# Shaping a minibinder against CheD

The target was the probable chemoreceptor glutamine deamidase CheD from Desulfopila aestuarii DSM 18488.

Target sequence: MNMNHSPLEKIYLKPGELVITQEPVMVTTVLGSCVSVTMYHSGSKTASICHGMLPKGGGSDNFKFVDTSIGYMIKFFQKMKIAREEIEVKLFGGADMFSGGRVSVSNLTVGRQNITTAIRCLKGFGLTIAASDVGGKNGRKLIFRTDSGIVFIKKMSGQDQLPIT

Starting binder sequence: SKFERFVRFAERIDPDAREVLEKNRGYVERMVDAILEGNDKEANKVLDEVRKNVPKSDALVIAAMQDVYKMLILVRQGKLDGLDEEDL

Backbone model:
């Protein structure tokens, strides 16, 4: 018998947006060079996810910036009195989908800079990344279940997505 | 125009992007043409020139918007599975 199961409400997360919730939802987002950081606290069912486009924002409350988004999320968990050891943190994205096989400037790509900034920010706040799927040449479709902290990833593929070396 | 369509797309994602893209119109037009033609080699050449000649903050905006726009174009061409245009 099918338990009276309602699908979770779906939220599409666009670049520069950020979600913090204690309600059970499925957050869907698409990542090329952008990164998403997920944070989940099972004890309170507090969950958060960002979609950062650019590495550093210089202190504005603009969530297109990776550093700004991470700082905002952590401050919220701190205000909730959640210890950093209790926060499950994951990092996704930062692909270089369109490099044409030239990797001589790969460390300078916006994707790589977003990854590096995310890692530095998380380490600076004393947070450990529990799981990650970053970099490479393929974009990602991400689904984050806020009732469990589980993240599902599907890598995107296409005939013109990868260069011929 | 191809340029204005791109700028309107980018502005929907980041309202501050229009100023950066218009200021760098020559590079952006080359980039948009390359994306629409599927010419990844030219698109990458443009981004290399942008990295060298455009202030870093503006260069990152250009690179980020190129990335998202190319995903949109691939979706429209039926070349990316599992993604709808409205997801972008």
């Amino acid at each position: 018998m099918n338990m009276n199961h309602s699908p979770l409400e779906k939220i599409y997360l666009k670049p520069g947006e950020l979600v913090i919730t204690q309600e059970p939802v499925m957050v869907t987002t698409v990542l090329g060079s952008c990164v998403s950081v997920t944070m989940y606290h099972s004890g309170s069912k507090t969950a958060s996810i960002c979609h950062g486009m650019l590495p550093k924002g210089g202190g504005s409350d603009n969530f297109k910036f990776v550093d700004t988004s991470i700082g905002y999320m952590i401050k919220f968990f701190q205000k909730m009195k959640i210890a950093r050891e209790e926060i499950e943190v994951k990092l996704f994205g930062g692909a270089d989908m369109f490099s044409g096989g030239r990797v001589s400037v790969s460390n300078l790509t916006v994707g790589r800079q977003n990854i590096t900034t995310a890692i530095r920010c998380l380490k600076g706040f004393g947070l450990t990344i529990a799981a990650s799927d970053v970099g490479g040449k393929n974009g990602r479709k991400l689904i984050f279940r806020t009732d469990s902290g589980i993240v599902f990833i599907k890598k995107m593929s296409g005939q013109d997505q990868l260069p011929i070396t | 125009s191809k340029f204005e369509r791109f700028v309107r797309f980018a502005e929907r994602i980041d309202p501050d992007a229009r100023e950066v893209l218009e200021k760098n119109r020559g590079y952006v037009e080359r980039m948009v043409d390359a994306i629409l033609e599927g010419n990844d080699k030219e698109a990458n050449k443009v981004l290399d020139e942008v990295r060298k000649n455009v202030p870093k903050s503006d260069a990152l905006v250009i690179a980020a918007m190129q990335d998202v726009y190319k995903m949109l174009i691939l979706v429209r061409q039926g070349k990316l599975d599992g993604l709808d245009e409205e997801d972008l």

All structures and changes in binding described here came from computational predictions, and none was measured.

## Helix 4 and its surroundings

The first trial changed the binder's alanine 63 to isoleucine and alanine 64 to valine, and was predicted to weaken binding greatly. Both positions lay in helix 4. Ile63 kept alanine's contact with target Val110, while Val64 pressed against target Met53, Leu54 and Val110, which Ala64 had only grazed. The binder shifted, and its Leu60 left target Pro55. The branched side chains may have needed more room than this face offered. The starting design remained the template, the best design so far and the basis for the next trial.

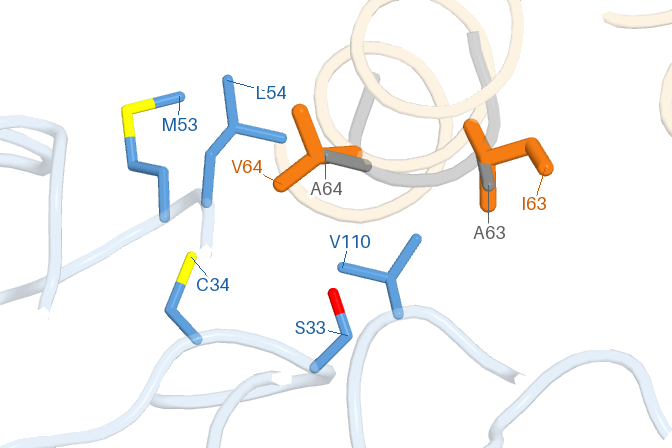
Alanine 63 to isoleucine and alanine 64 to valine, with old side chains gray, new ones orange, and target residues including Met53, Leu54 and Val110 blue. The close-ups each come from a single predicted structure, whose polar contacts are dashed; only those that persist from model to model count as bonds in the text.

Changing alanine 64 to lysine and methionine 65 to lysine scored far below the template. Met65 had rested on target Met53, with Ala64 close by, but the variant could not be placed reliably. Two positive charges were probably hard to accommodate against this largely nonpolar patch.

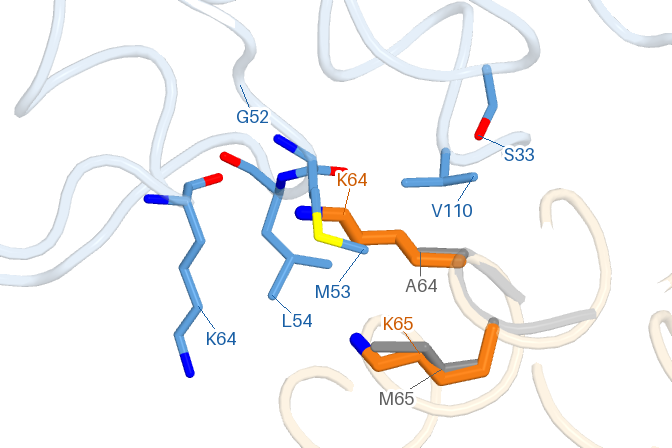
Alanine 64 to lysine and methionine 65 to lysine, overlaid on the earlier pose beside target Met53, Leu54 and Val110.

The third trial, leucine 60 to asparagine with aspartate 67 to serine, was predicted to strengthen binding. Asn60 gave up leucine's contact with target Pro55, stayed against Val110 and added a hydrogen bond to Gln113. Ser67 kept aspartate's hydrogen bonds to target Ser33 with a smaller, neutral group, perhaps avoiding the cost of burying a charge. Elsewhere, binder Met31 and Leu47 reached target Phe98, and binder Val61 met target Leu54. Either substitution could have supplied the gain, and both entered the template.

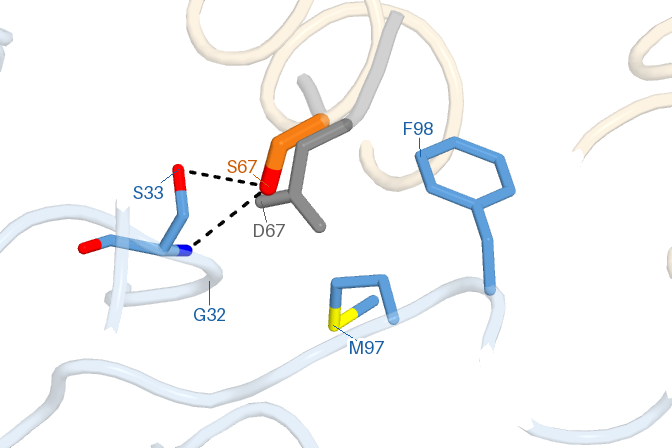
Aspartate 67 to serine beside target Gly32, Ser33, Met97 and Phe98.

With methionine 71 to tyrosine and leucine 83 to valine, predicted affinity decreased sharply. Met71 in helix 4 had lain across target Val30, Leu31, Gly32 and Met97. Tyrosine kept only Met97 of these, reaching instead to target Met156 and hydrogen-bonding to the Gly139 backbone. Val83, in a loop, still touched target Val30, but binder Met31 and Ile35 lost target Phe98. A rigid ring may have fitted less well than flexible methionine, despite the added bond.

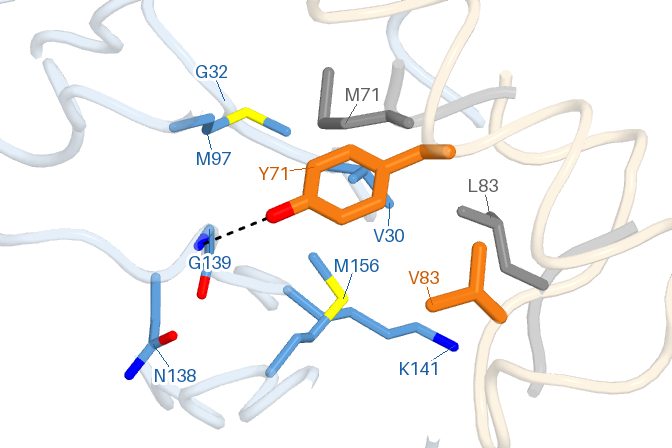
Methionine 71 to tyrosine and leucine 83 to valine near target Val30, Met97, Gly139 and Met156.

## The tail and the helical face

Valine 68 to alanine, together with leucine 88 to valine, was predicted to boost binding. Neither position, one in helix 4 and one at the tip of the C-terminal tail, held a steady target contact before or after, so the contacts did not explain the gain. Both substitutions were carried forward.

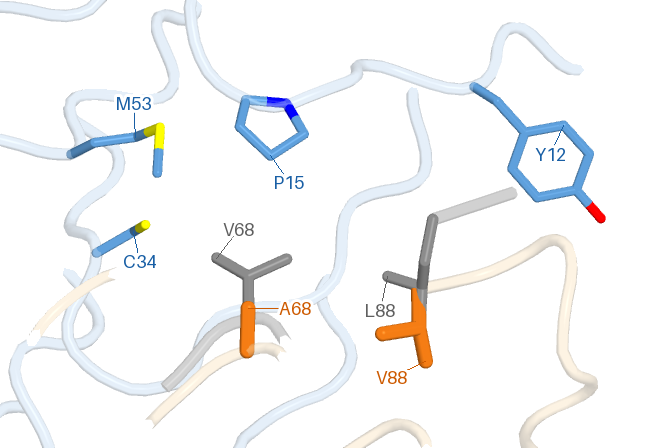
Valine 68 to alanine and leucine 88 to valine, with target Tyr12, Pro15, Cys34 and Met53.

The sixth trial changed aspartate 14 to glutamate and aspartate 87 to asparagine, and scored far below the template. Glu14, in the loop after helix 1, preserved the salt bridge to target Lys64, and Asn87 stayed on target Tyr12, adding a backbone hydrogen bond. The losses were elsewhere: binder Asp16 no longer paired with target Lys64, and binder Ile13 and Val61 left target Pro15 and Leu54, respectively. Even conservative substitutions could apparently disturb their neighbours.

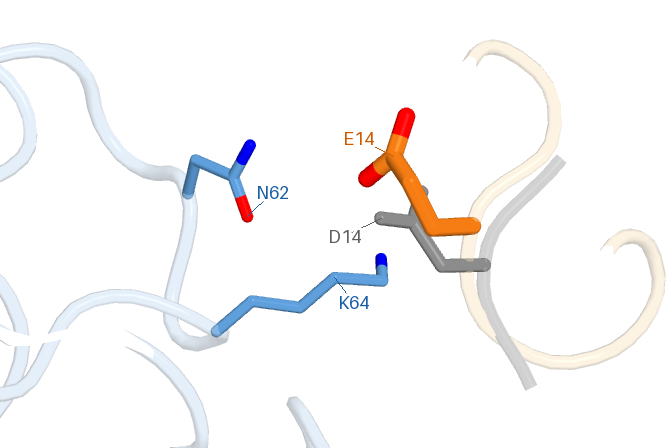
Aspartate 14 to glutamate beside target Asn62 and Lys64.

A large decrease in predicted affinity followed valine 61 to alanine and serine 67 to tyrosine. In the template, Val61 had touched target Leu54, while Ser67 bonded to the target's Ser33 backbone and lay against Met97. No dependable binding arrangement emerged for the variant. A bulky ring probably crowded the serine's site, and the shorter residue at 61 may also have sacrificed packing.

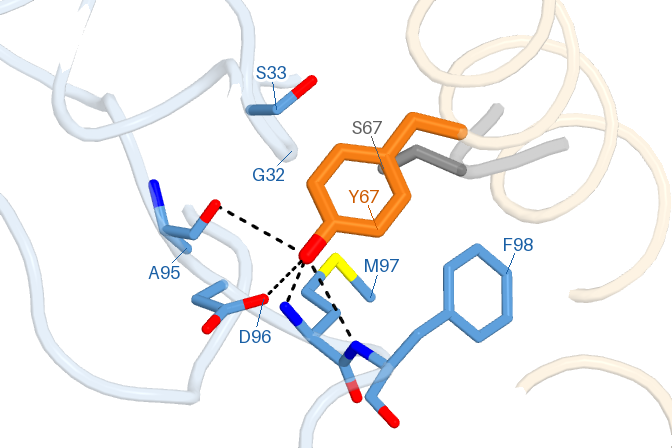
Serine 67 to tyrosine among target Ser33, Asp96, Met97 and Phe98.

Methionine 65 to histidine and aspartate 87 to glutamate increased predicted affinity, and this variant became the template. His65 retained the contact with target Met53, whereas Glu87 lay against target Ile150 and Phe152 instead of Tyr12. The pose shifted, bringing binder Ala64, Leu74 and Val75 onto target Val110, Met156 and Val30, respectively, while binder Leu83 left Val30. The benefit may have come from this broader nonpolar packing, though neither substitution was tested alone.

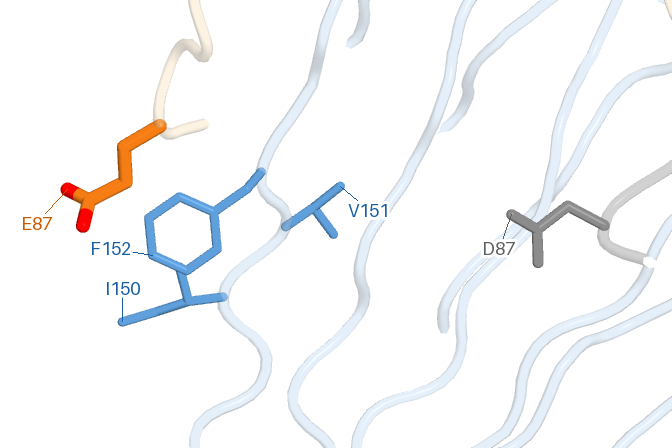
Aspartate 87 to glutamate near target Ile150, Val151 and Phe152, with the old binder overlaid on the new pose.

The ninth trial combined aspartate 14 to glutamate with lysine 70 to glutamate and was predicted to diminish binding severely. Lys70 in helix 4 had lain along target Met97 and Phe98 and hydrogen-bonded to the Met97 backbone, while Asp14 had paired with target Lys64. The variant's placement was uncertain. Glutamate cannot donate a hydrogen bond as lysine does, which may have mattered, but Glu14 had also featured in an earlier loss.

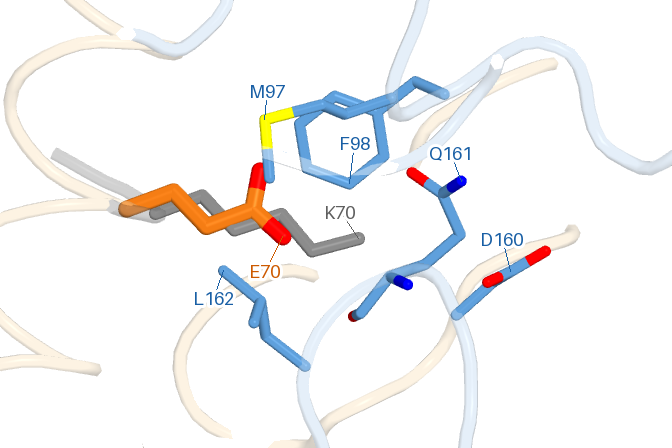
Lysine 70 to glutamate near target Met97, Phe98 and Asp160.

Alanine 43 to isoleucine with alanine 64 to histidine scored far below the template. Ala43 in helix 3 had touched target Phe98, and Ala64 had nestled against target Met53 and Val110. With both enlarged, no reliable complex was predicted. Crowding seemed likely, particularly as valine and lysine at binder position 64 had also accompanied large losses.

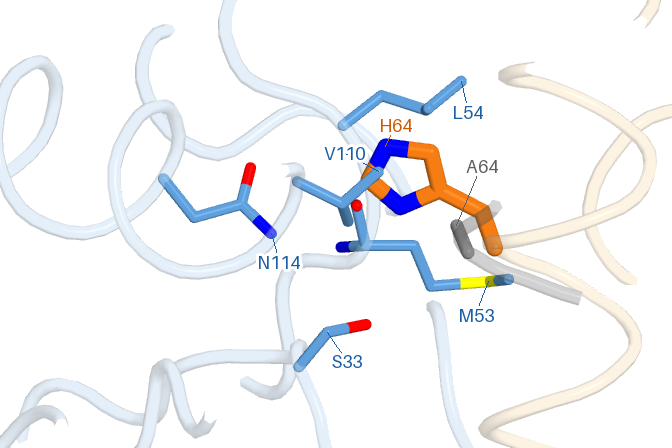
Alanine 64 to histidine beside target Ser33, Met53, Leu54 and Val110.

## The loops and adjoining helices

Changing aspartate 48 to glutamate and leucine 83 to glycine left predicted affinity about the same, so the template stood. Position 48 in helix 3 had no lasting target contact in either form. Leu83 had lain against target Lys154, Lys155 and Met156, whereas glycine merely brushed Lys154, and binder Val75 also lost target Val30. That loop packing appeared to be dispensable.

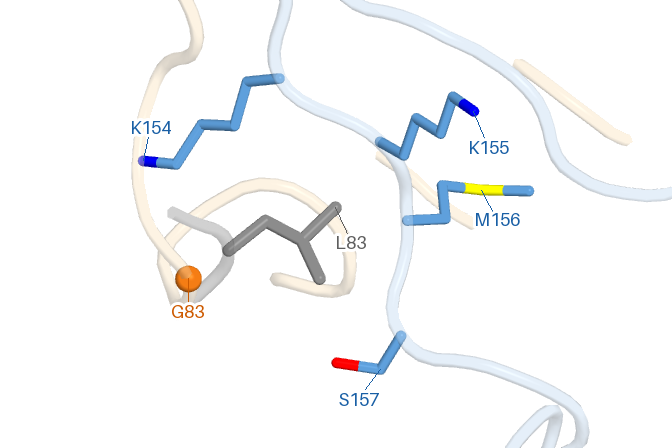
Leucine 83 to glycine beside target Lys154, Lys155 and Met156.

The twelfth trial, asparagine 44 to glutamate with valine 61 to threonine, scored roughly level with the template and was not kept. Glu44 in helix 3 held on to target Phe98, adding a contact with Ser99 and a hydrogen bond to the Gly100 backbone. The more polar Thr61 scarcely reached target Leu54, and binder Leu83 lost target Met156. Gains and losses may have cancelled, or each may have mattered little.

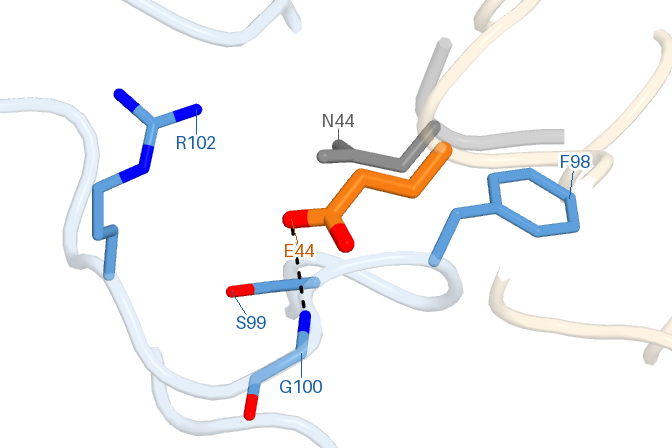
Asparagine 44 to glutamate near target Phe98, Ser99 and Gly100.

Alanine 64 to proline and leucine 74 to isoleucine were predicted to weaken binding greatly. The binder adopted a different pose: position 64 moved from target Met53 and Val110 to Phe63, and position 74 from target Met156 to Ile11. Proline lacks the backbone hydrogen that a helix uses for bonding, so it may have distorted helix 4.

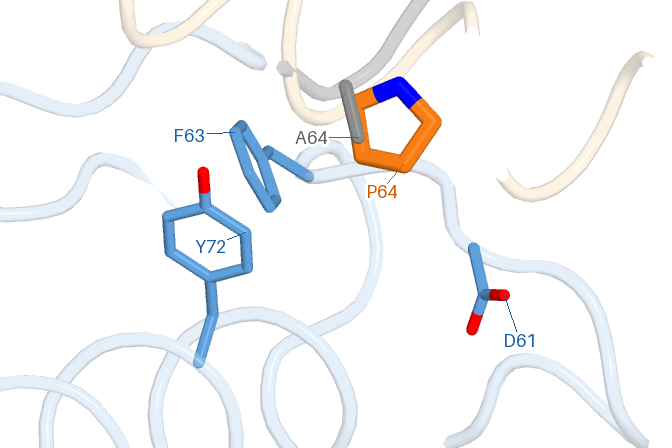
Alanine 64 to proline near target Asp61, Phe63 and Tyr72, with the old binder overlaid on the new pose.

Leucine 80 to tyrosine and aspartate 84 to serine, both in the loop after helix 4, made little difference to predicted affinity and were not retained. Tyr80 kept target Lys141 and Met156, added Gly139 and Arg140, and hydrogen-bonded to the Gly139 backbone, but the bond to Lys154 disappeared. Ser84 lost aspartate's faint target contacts, and binder Leu83 and Glu85 parted from target Met156 and Lys154. The loop seemed to exchange one adequate arrangement for another.

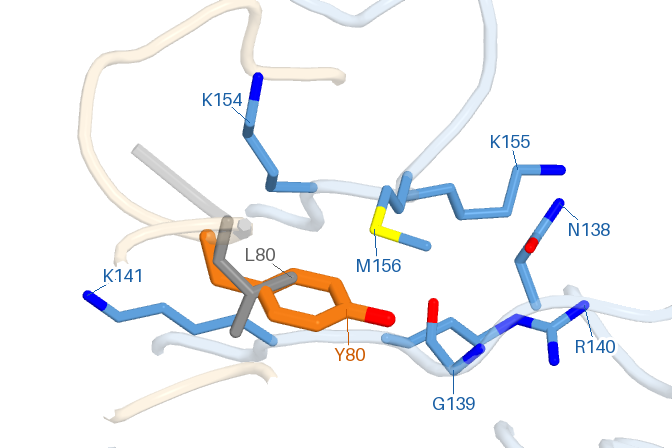
Leucine 80 to tyrosine among target Gly139, Arg140, Lys141 and Met156.

With isoleucine 13 to leucine and asparagine 44 to valine, predicted binding was essentially unchanged, and the template stayed. Leu13 in helix 1 retained target Pro15 but lost Met53, while Val44 touched target Ser99 as well as Phe98. Position 44 had now accepted polar, charged and nonpolar side chains, suggesting a permissive site.

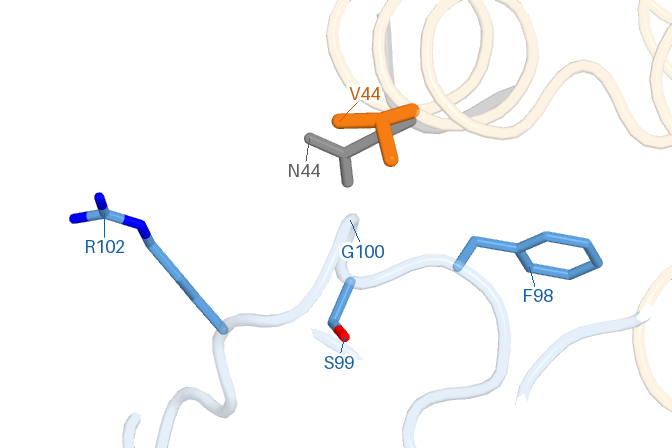
Asparagine 44 to valine beside target Phe98, Ser99 and Gly100.

Aspartate 14 to isoleucine with lysine 79 to glycine decreased predicted affinity steeply. Ile14 touched target Met53, Leu54 and Lys64, but the salt bridges to that lysine from binder positions 14 and 16 were both gone. Binder Met31 and Arg51 also lost target Phe98 and Leu108. Lys79 had only skimmed the target, though glycine could have loosened its loop, so the loss could not be assigned to charge alone.

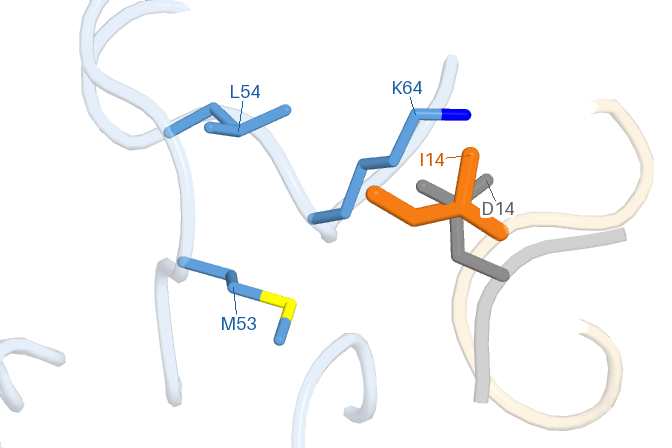
Aspartate 14 to isoleucine near target Met53, Leu54 and Lys64.

## Helix 4 beside target Ser33 and Val110

The next trial, serine 67 to glutamate with leucine 74 to phenylalanine, was predicted to diminish binding greatly. Glu67 bonded to the backbones of target Ser33 and Met97 but brought its negative charge near target Asp96. Phe74 kept leucine's contact with target Met156. Binder Arg51 left target Leu108 for a salt bridge with Asp96, and binder Val61 and Ala63 lost target Leu54 and Val110. Extra bulk and charge at 67 plausibly unsettled the helix, consistent with the aspartate and tyrosine results.

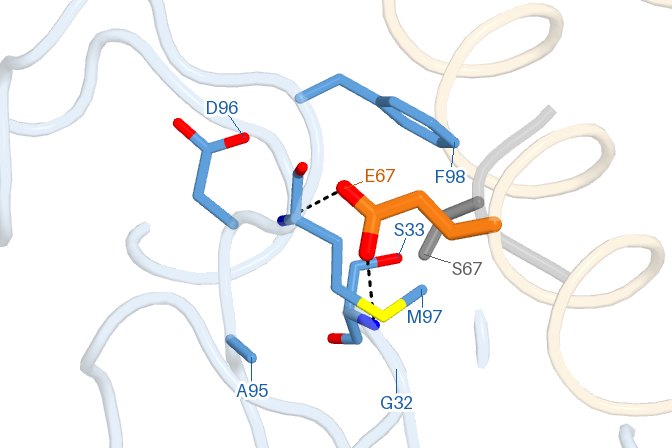
Serine 67 to glutamate among target Ser33, Asp96, Met97 and Phe98.

Aspartate 14 to glutamine and alanine 63 to aspartate scored about even with the template, which was retained. Gln14 still touched target Lys64, although both salt bridges to it were lost. Asp63 stayed against target Val110 and added a hydrogen bond to its backbone, while binder Val61 lost target Leu54 and binder Ser67 lost its bond to the target's Ser33 backbone. Either the new bond compensated or the lost contacts were less important than they looked.

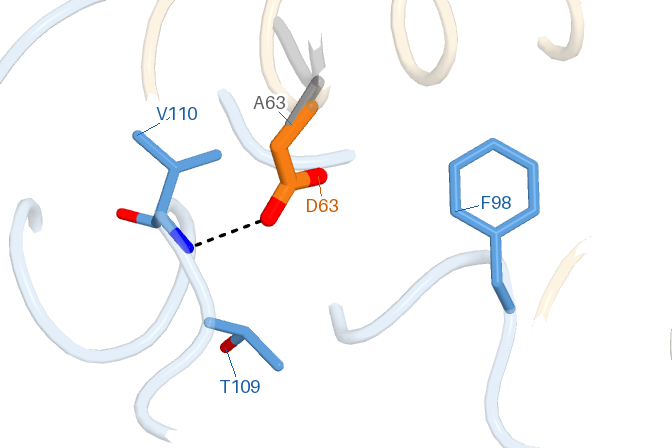
Alanine 63 to aspartate beside target Phe98, Thr109 and Val110.

## The whole interface

The best design came from the eighth trial and scored far above the start in predicted binding. It carried leucine 60 to asparagine, methionine 65 to histidine, aspartate 67 to serine, valine 68 to alanine, aspartate 87 to glutamate and leucine 88 to valine.

Final binder sequence: SKFERFVRFAERIDPDAREVLEKNRGYVERMVDAILEGNDKEANKVLDEVRKNVPKSDANVIAAHQSAYKMLILVRQGKLDGLDEEEV

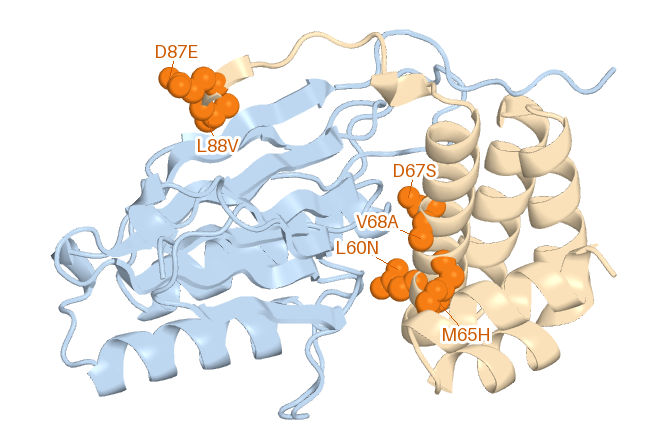
The final complex, with the target pale blue, the binder pale orange and side chains that differ from the start as orange spheres.

The predictions favored a closely seated helix 4, with small residues at the tightest spots: alanine at 64 against target Met53 and Val110, and a neutral serine at 67 bonding to target Ser33. Around them, binder Asn60 bonded to target Gln113, His65 met target Met53, Lys70 lay along target Met97 and Phe98, and flexible Met71 reached from target Val30 to Met156. Nonpolar binder residues Met31, Ile35, Ala43 and Leu47 gathered around target Phe98.

At the edges, the favored design paired its Asp14 and Asp16 with target Lys64, although a variant with glutamine at 14 did about as well without those bridges. In the final pose, the tail placed Glu87 against target Ile150 and Phe152, while binder Glu86 and Val88 made backbone hydrogen bonds with target Ile153 and Val151. Binder positions 13, 44, 48, 80 and 84 tolerated the substitutions tried.

Because substitutions came in pairs, the cautions remained inferences. The predictions disfavored larger residues or proline at binder position 64, bulk or negative charge at 67, glutamate at 70, tyrosine at 71, and glutamate or isoleucine at 14. Above all, they favored preserving the close fit of helix 4 over adding contacts that disturbed it.